Tuning a minibinder against an archaeal LysR-type domain

Our target is an HTH lysR-type domain-containing protein from unclassified Candidatus Bathyarchaeota.

Target sequence: MRPRYKVWFETEEGYVLGPGTFNLLKMIERKGSLRLAAESLGMSYRYAWGLLKKVERHIGRPILRTFKGGSHGGGGATLTEEGRWLLEEYSKIMEAFSKISEEYEKTVGIKGGGT

Starting binder: PMELFDKLFDALEASDLSKEQQILVFIKAIDWHENGYSAEEAEKSFRDYKKENLPNLSDEDFQAILKELLKIFQQ

The predicted pose of the binder on its target:
């Protein structure tokens, strides 16, 4: 038996950031493009863009820098310092819960069925 | 499907809304979708939002945006 968890950040003003936006930020960092990142995650460009705009309005700061042009056509994107901070904070919480889940499996005695 | 959000944004861009208003309505639609709103809840919420925040939006543009909005919630 293995515990499961979901992580999201919210404020008194509402839901800000959860798994979908976290995965999008990670993919933007890997792909250098919001459009490519959205495509890789099966999101439309506008939906992905909307998720990021929602976060930016909650925190009052940009989380993405975009630019146009380049030899590949289309725009590119990188995370701002604030965008990277959100990615890092979410990752820290996910890692903490992962450790709790692993310790539970060790102490309760139900190991993964494949060992 | 996520292509319906693209069509919603096209309707917002074609309207008399400012760029900022287009973004705010679009973010609201995403919030309603993520919170599991019914089509009836989304329509009521958009009508209330229009009354309070978008007094100058024409009835024609409102209905065009509402049409695309409801497609998202009727899926």
């Amino acid at each position: 038996m293995r515990p499961r968890y979901k992580v999201w950040f919210e404020t008194e003003e509402g839901y800000v950031l959860g798994p979908g936006t976290f995965n999008l930020l990670k993919m933007i960092e890997r792909k250098g493009s919001l459009r490519l990142a959205a495509e890789s995650l099966g999101m439309s460009y506008r939906y992905a863009w909307g998720l990021l705009k929602k976060v930016e309005r909650h925190i009052g700061r940009p989380i993405l820098r975009t630019f146009k042009g380049g030899s590949h056509g289309g725009g590119g994107a990188t995370l701002t310092e604030e965008g990277r901070w959100l990615l890092e904070e979410y990752s820290k919480i996910m890692e903490a819960f992962s450790k709790i889940s692993e310790e539970y499996e060790k102490t309760v005695g139900i190991k993964g069925g494949g060992t | 499907p996520m292509e319906l959000f693209d069509k919603l944004f096209d309707a917002l861009e074609a309207s008399d809304l400012s760029k900022e208003q287009q973004i705010l309505v679009f973010i609201k639609a995403i919030d309603w979708h993520e919170n599991g709103y019914s089509a009836e809840e989304a329509e009521k919420s958009f009508r209330d939002y229009k009354k309070e925040n978008l007094p100058n939006l024409s009835d024609e543009d409102f209905q065009a945006i509402l049409k695309e909005l409801l497609k998202i919630f009727q899926q």

Every structure and binding outcome here is computed rather than measured.

We begin with M2P, D6P, F26W and E34L together. The binder's M2 rests against the target's M43, S44 and Y47, and D6 hydrogen-bonds to S44. F26 covers target R46, W49 and G50, while E34 bonds to Y47 and K54. Versus the starting design, this variant is predicted to bind far worse. The model cannot place it reliably. Prolines may disturb the first helix, but we cannot single out a mutation.

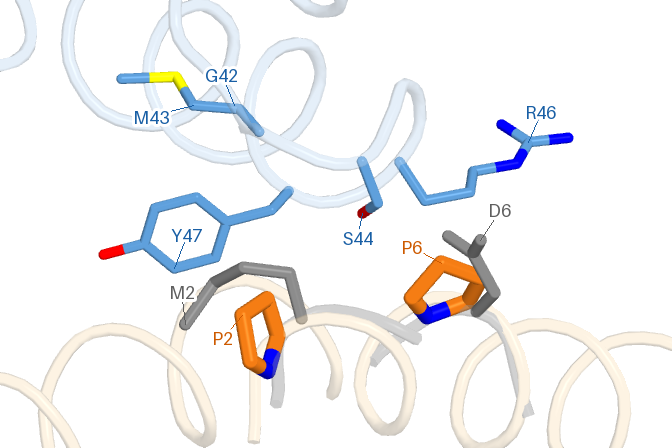
M2P and D6P overlaid on the earlier pose near target M43, S44, R46 and Y47, with old side chains gray, new ones orange and target residues blue. Only one of the repeated predictions is pictured each time, with dashes for its possible hydrogen bonds; only those that persist from model to model count as bonds in the text.

Next is I23K, in the second helix, where isoleucine touches the target's W49. As far as predicted binding goes, it is beneficial, and this becomes the current lead. Lysine keeps that contact, and binder D10 gains a salt bridge to target R46, though a few first-helix contacts fade. A positive charge beside an aromatic ring may be the attraction.

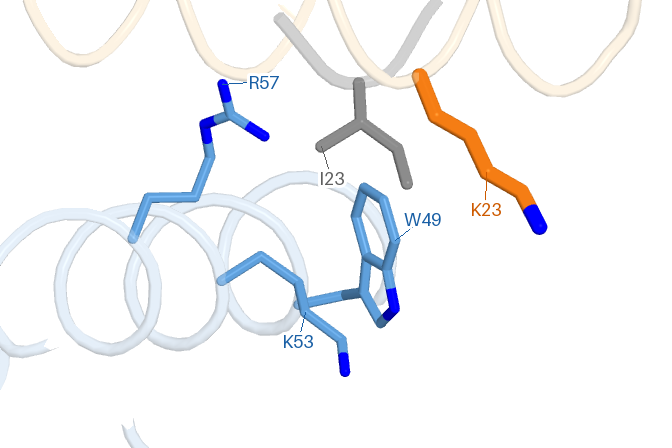
I23K with target W49, K53 and R57.

Now we combine F5Y, F9Q, D10Y and E34D. Binder F5 touches target Y47, F9 and D10 engage R46, and E34 meets Y15 and K54. Computationally, this binder compares very unfavorably with the current lead. No dependable pose emerges, perhaps because two partners of R46 change at once.

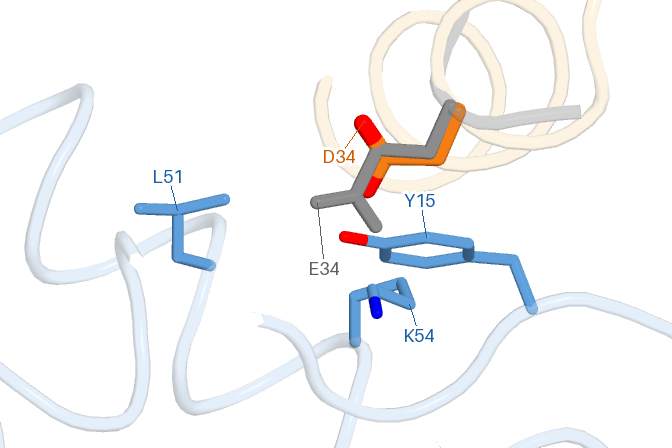
E34D overlaid on the earlier pose, with target Y15, L51 and K54.

The next step, K23E, reverses the charge beside the target's W49. The modelled complex appears far less stable than the current lead. Glutamate still touches W49, so contacts alone do not explain it. An electron-rich ring plausibly prefers a cation, tolerates isoleucine and disfavors an anion.

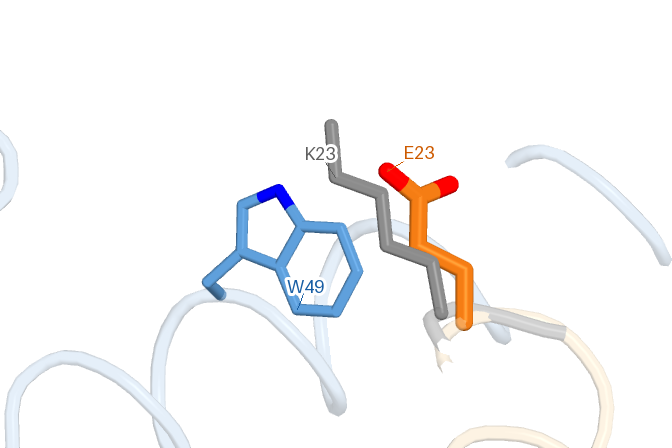
K23E with target W49.

H33K changes a second-helix residue with no lasting target contact. Versus the current lead, it is predicted to bind about equally well. Lysine finds no steady partner either, which probably explains the indifference, and we keep histidine.

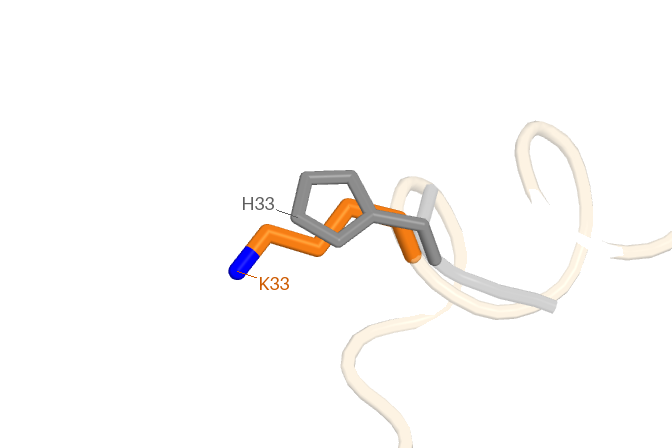
H33K, with no target residue close enough to draw.

I30V shortens a side chain lying against the target's Y47 and G50. For predicted binding, this is detrimental. Valine keeps both neighbors and adds L51, and binder E34 gains contacts too. Glycine leaves a hollow on a helix surface, and valine may fill this one less well.

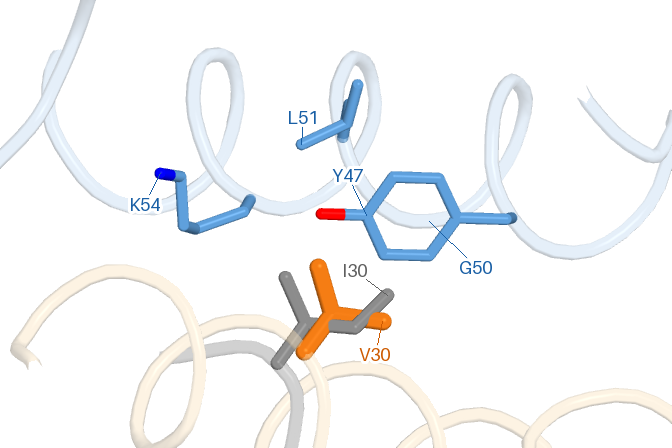
I30V with target Y47, G50, L51 and K54.

With M2S we return to the binder's tip, where methionine no longer holds a steady contact in the current lead. The computed binding compares favorably, and we carry serine forward. It nestles against the target's S44 and Y47 and hydrogen-bonds to the S44 backbone. A small polar side chain seems to suit this loop.

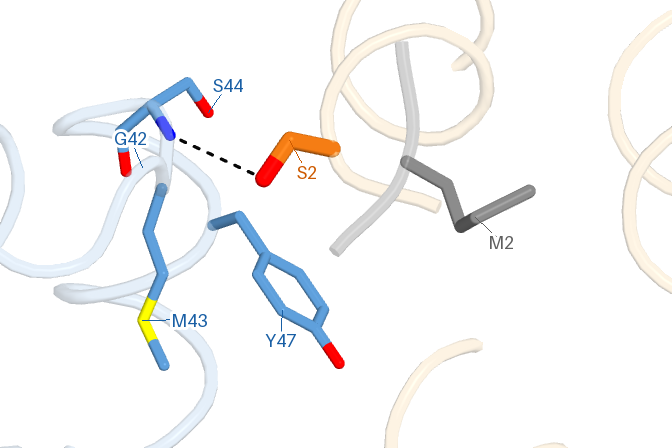
M2S with target G42, M43, S44 and Y47.

Now come F9T, F26L, I30N and D31M. The two phenylalanines touch target R46, with F26 also covering W49 and G50. Binder I30 meets Y47, G50 and K54, and D31 engages K54 and H58. The predicted complex appears far less stable than the current lead, and its arrangement is uncertain. Losing so much hydrophobic surface is a plausible cause.

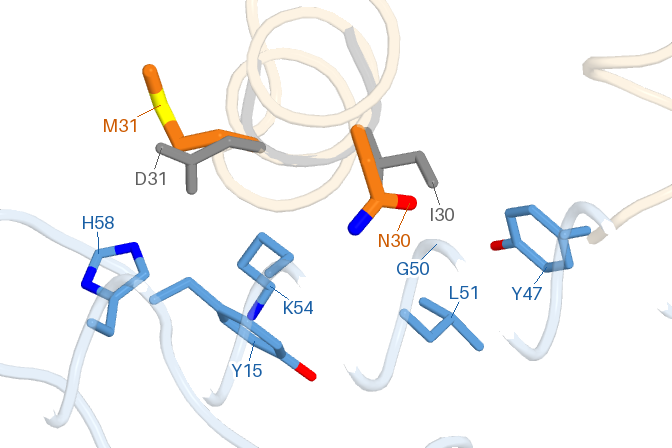
D31M and I30N overlaid on the earlier pose, with target Y15, Y47, G50, L51, K54 and H58.

I30M alone replaces the isoleucine against the target's Y47, G50 and K54. Versus the current lead, it is expected to bind far worse. Methionine retains Y47 and G50 but trades K54 for L51. Taken with valine, this suggests that the site needs isoleucine's particular shape, beyond mere hydrophobicity.

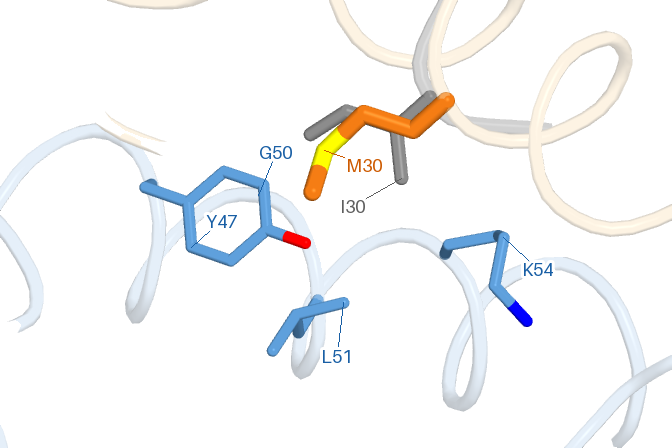
I30M with target Y47, G50, L51 and K54.

We then try F5M, F9L, E13R and I30Q. Binder F5 touches target Y47, F9 lies against R46, E13 only grazes R46, and I30 sits over G50 and its neighbors. For predicted binding, the set is strongly detrimental. The model settles on no trustworthy pose. Placing arginine near R46 and losing I30 are both suspects.

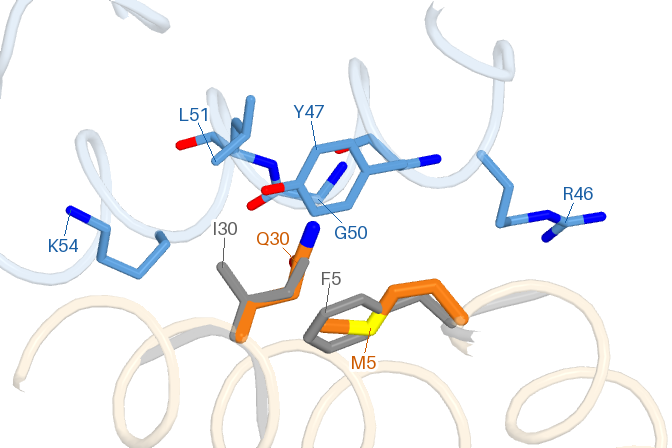
I30Q and F5M overlaid on the earlier pose, with target R46, Y47, G50, L51 and K54.

The next step brings F5Y, K28N, E34Q and E68Y. Binder F5 touches target Y47, and E34 touches Y15 and forms a salt bridge with K54. K28 and the fourth helix's E68 have no steady target partners. Computationally, the variant binds favorably compared with the current lead, and all four mutations stay. Y5 keeps Y47, Q34 keeps Y15 and hydrogen-bonds to K54, and Y68 stays out of contact. N28 now hydrogen-bonds to target R57, while binder D31 exchanges its bond to H58 for a salt bridge with R57. Better pairing with that arginine may help, though the credit belongs to the group.

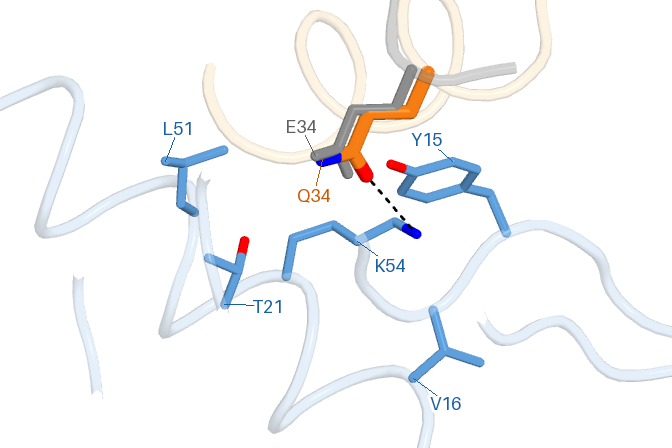
E34Q with target Y15, V16, T21, L51 and K54.

Consider S2G, Y5L, D6V and F26L together. Binder S2 and D6 hydrogen-bond to target S44, Y5 touches Y47, and F26 spans R46, Y47, W49 and G50. The modelled complex appears far less stable than the current lead. We get no reliable placement, possibly because both the S44 bonds and the two aromatic rings are removed.

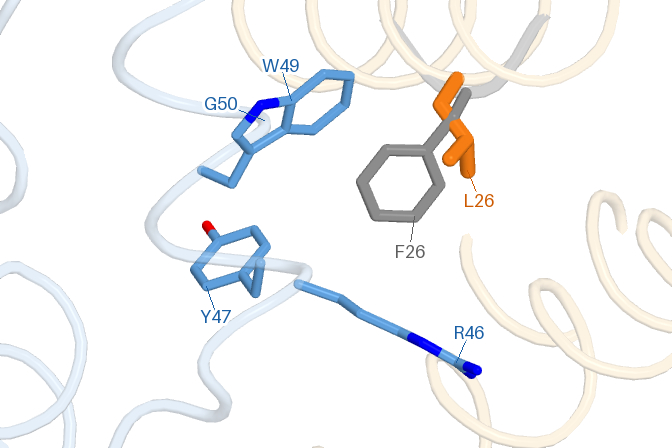
F26L overlaid on the earlier pose, with target R46, Y47, W49 and G50.

S2M restores methionine where serine touches the target's M43, S44 and Y47 and bonds to the S44 backbone. Versus the current lead, it is predicted to bind worse. Methionine reaches M43 and Y47 but loses S44, and binder I30 slips away from K54. That supports a role for serine's hydrogen bond.

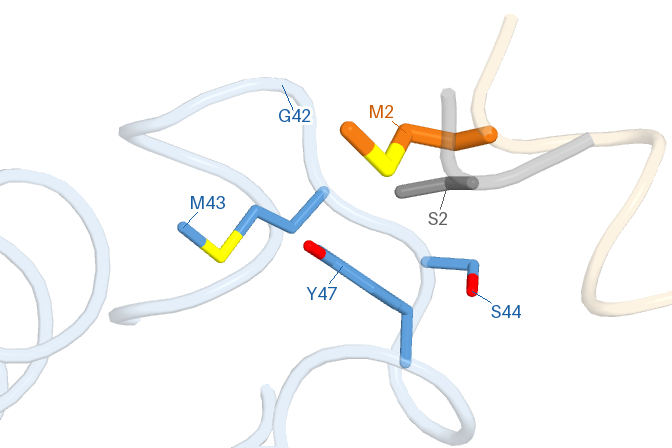
S2M with target G42, M43, S44 and Y47.

S2E swaps that same serine, bonded to the target's S44, for an acid. In terms of predicted binding, it is detrimental. Glutamate touches only Y47, and binder I30 again loses K54, although D31 regains H58. Polarity alone seems insufficient, and the short reach of the hydroxyl probably matters.

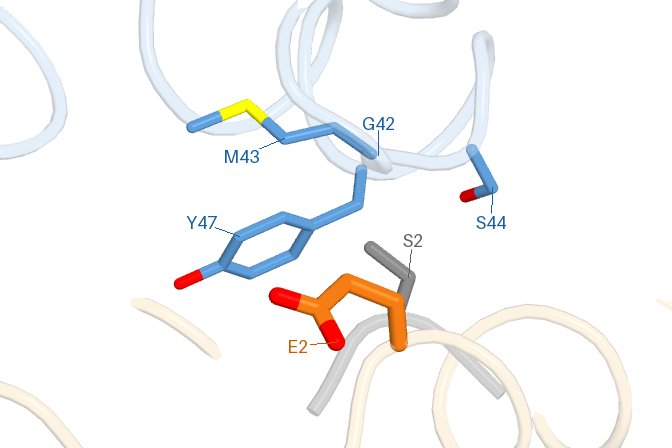
S2E with target G42, M43, S44 and Y47.

D10E lengthens a binder acid that forms a salt bridge with the target's R46. In the calculation, it binds comparably to the current lead, so aspartate stays. Glutamate holds no steady contact, which suggests this bridge is dispensable.

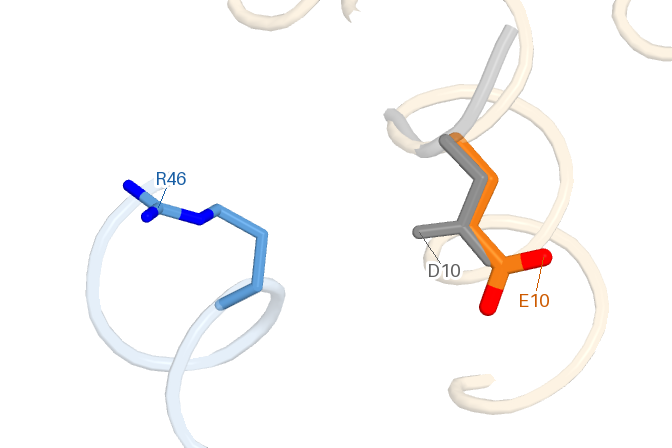
D10E with target R46.

Y5F removes the hydroxyl from the ring touching the target's Y47. The predicted complex appears about as stable as the current lead, and we keep tyrosine. Phenylalanine makes the same contact, so the earlier group's gain probably came from its other mutations.

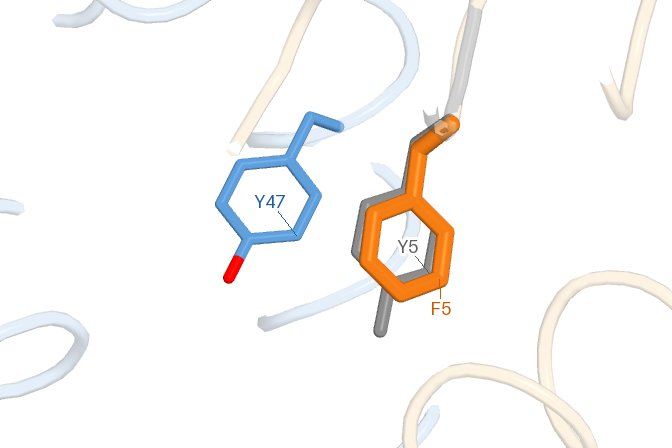
Y5F with target Y47.

The best design overall carries M2S, F5Y, I23K, K28N, E34Q and E68Y. It is predicted to bind far better than the start, with a confidently modelled interface.

Final binder: PSELYDKLFDALEASDLSKEQQKLVFINAIDWHQNGYSAEEAEKSFRDYKKENLPNLSDEDFQAILKYLLKIFQQ

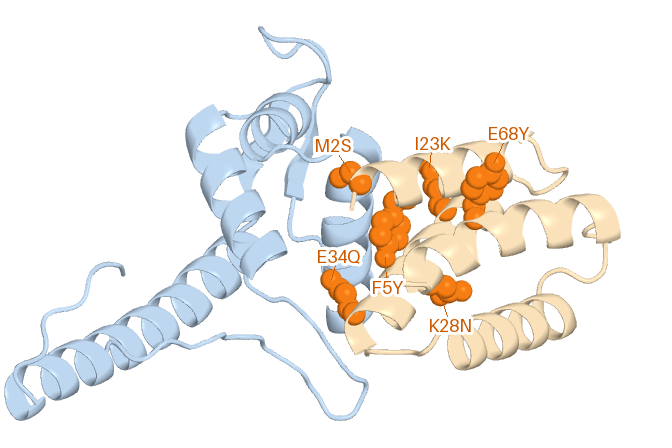
The final complex, with the target pale blue, the binder pale orange and side chains that differ from the start as orange spheres.

So what does this target want? The predictions favor a hydrophobic center over its helix from R46 to R57, with binder F26 and I27 against W49 and its neighbors, and I30 over Y47 and G50. The single mutations point to isoleucine at binder position 30, lysine at 23 beside W49, and serine at 2 for the S44 backbone. Either phenylalanine or tyrosine serves at position 5.

Around that center, the favored design offers D6 to the target's S44, F9 and acids to R46, and N28, D31 and Q34 to R57 and K54, although most of these were never tested alone. The predictions argue against valine or methionine at 30, methionine or glutamate at 2, and combinations that strip away several aromatic contacts. They also warn against glutamate at 23, however inviting an acid looks on such a basic surface.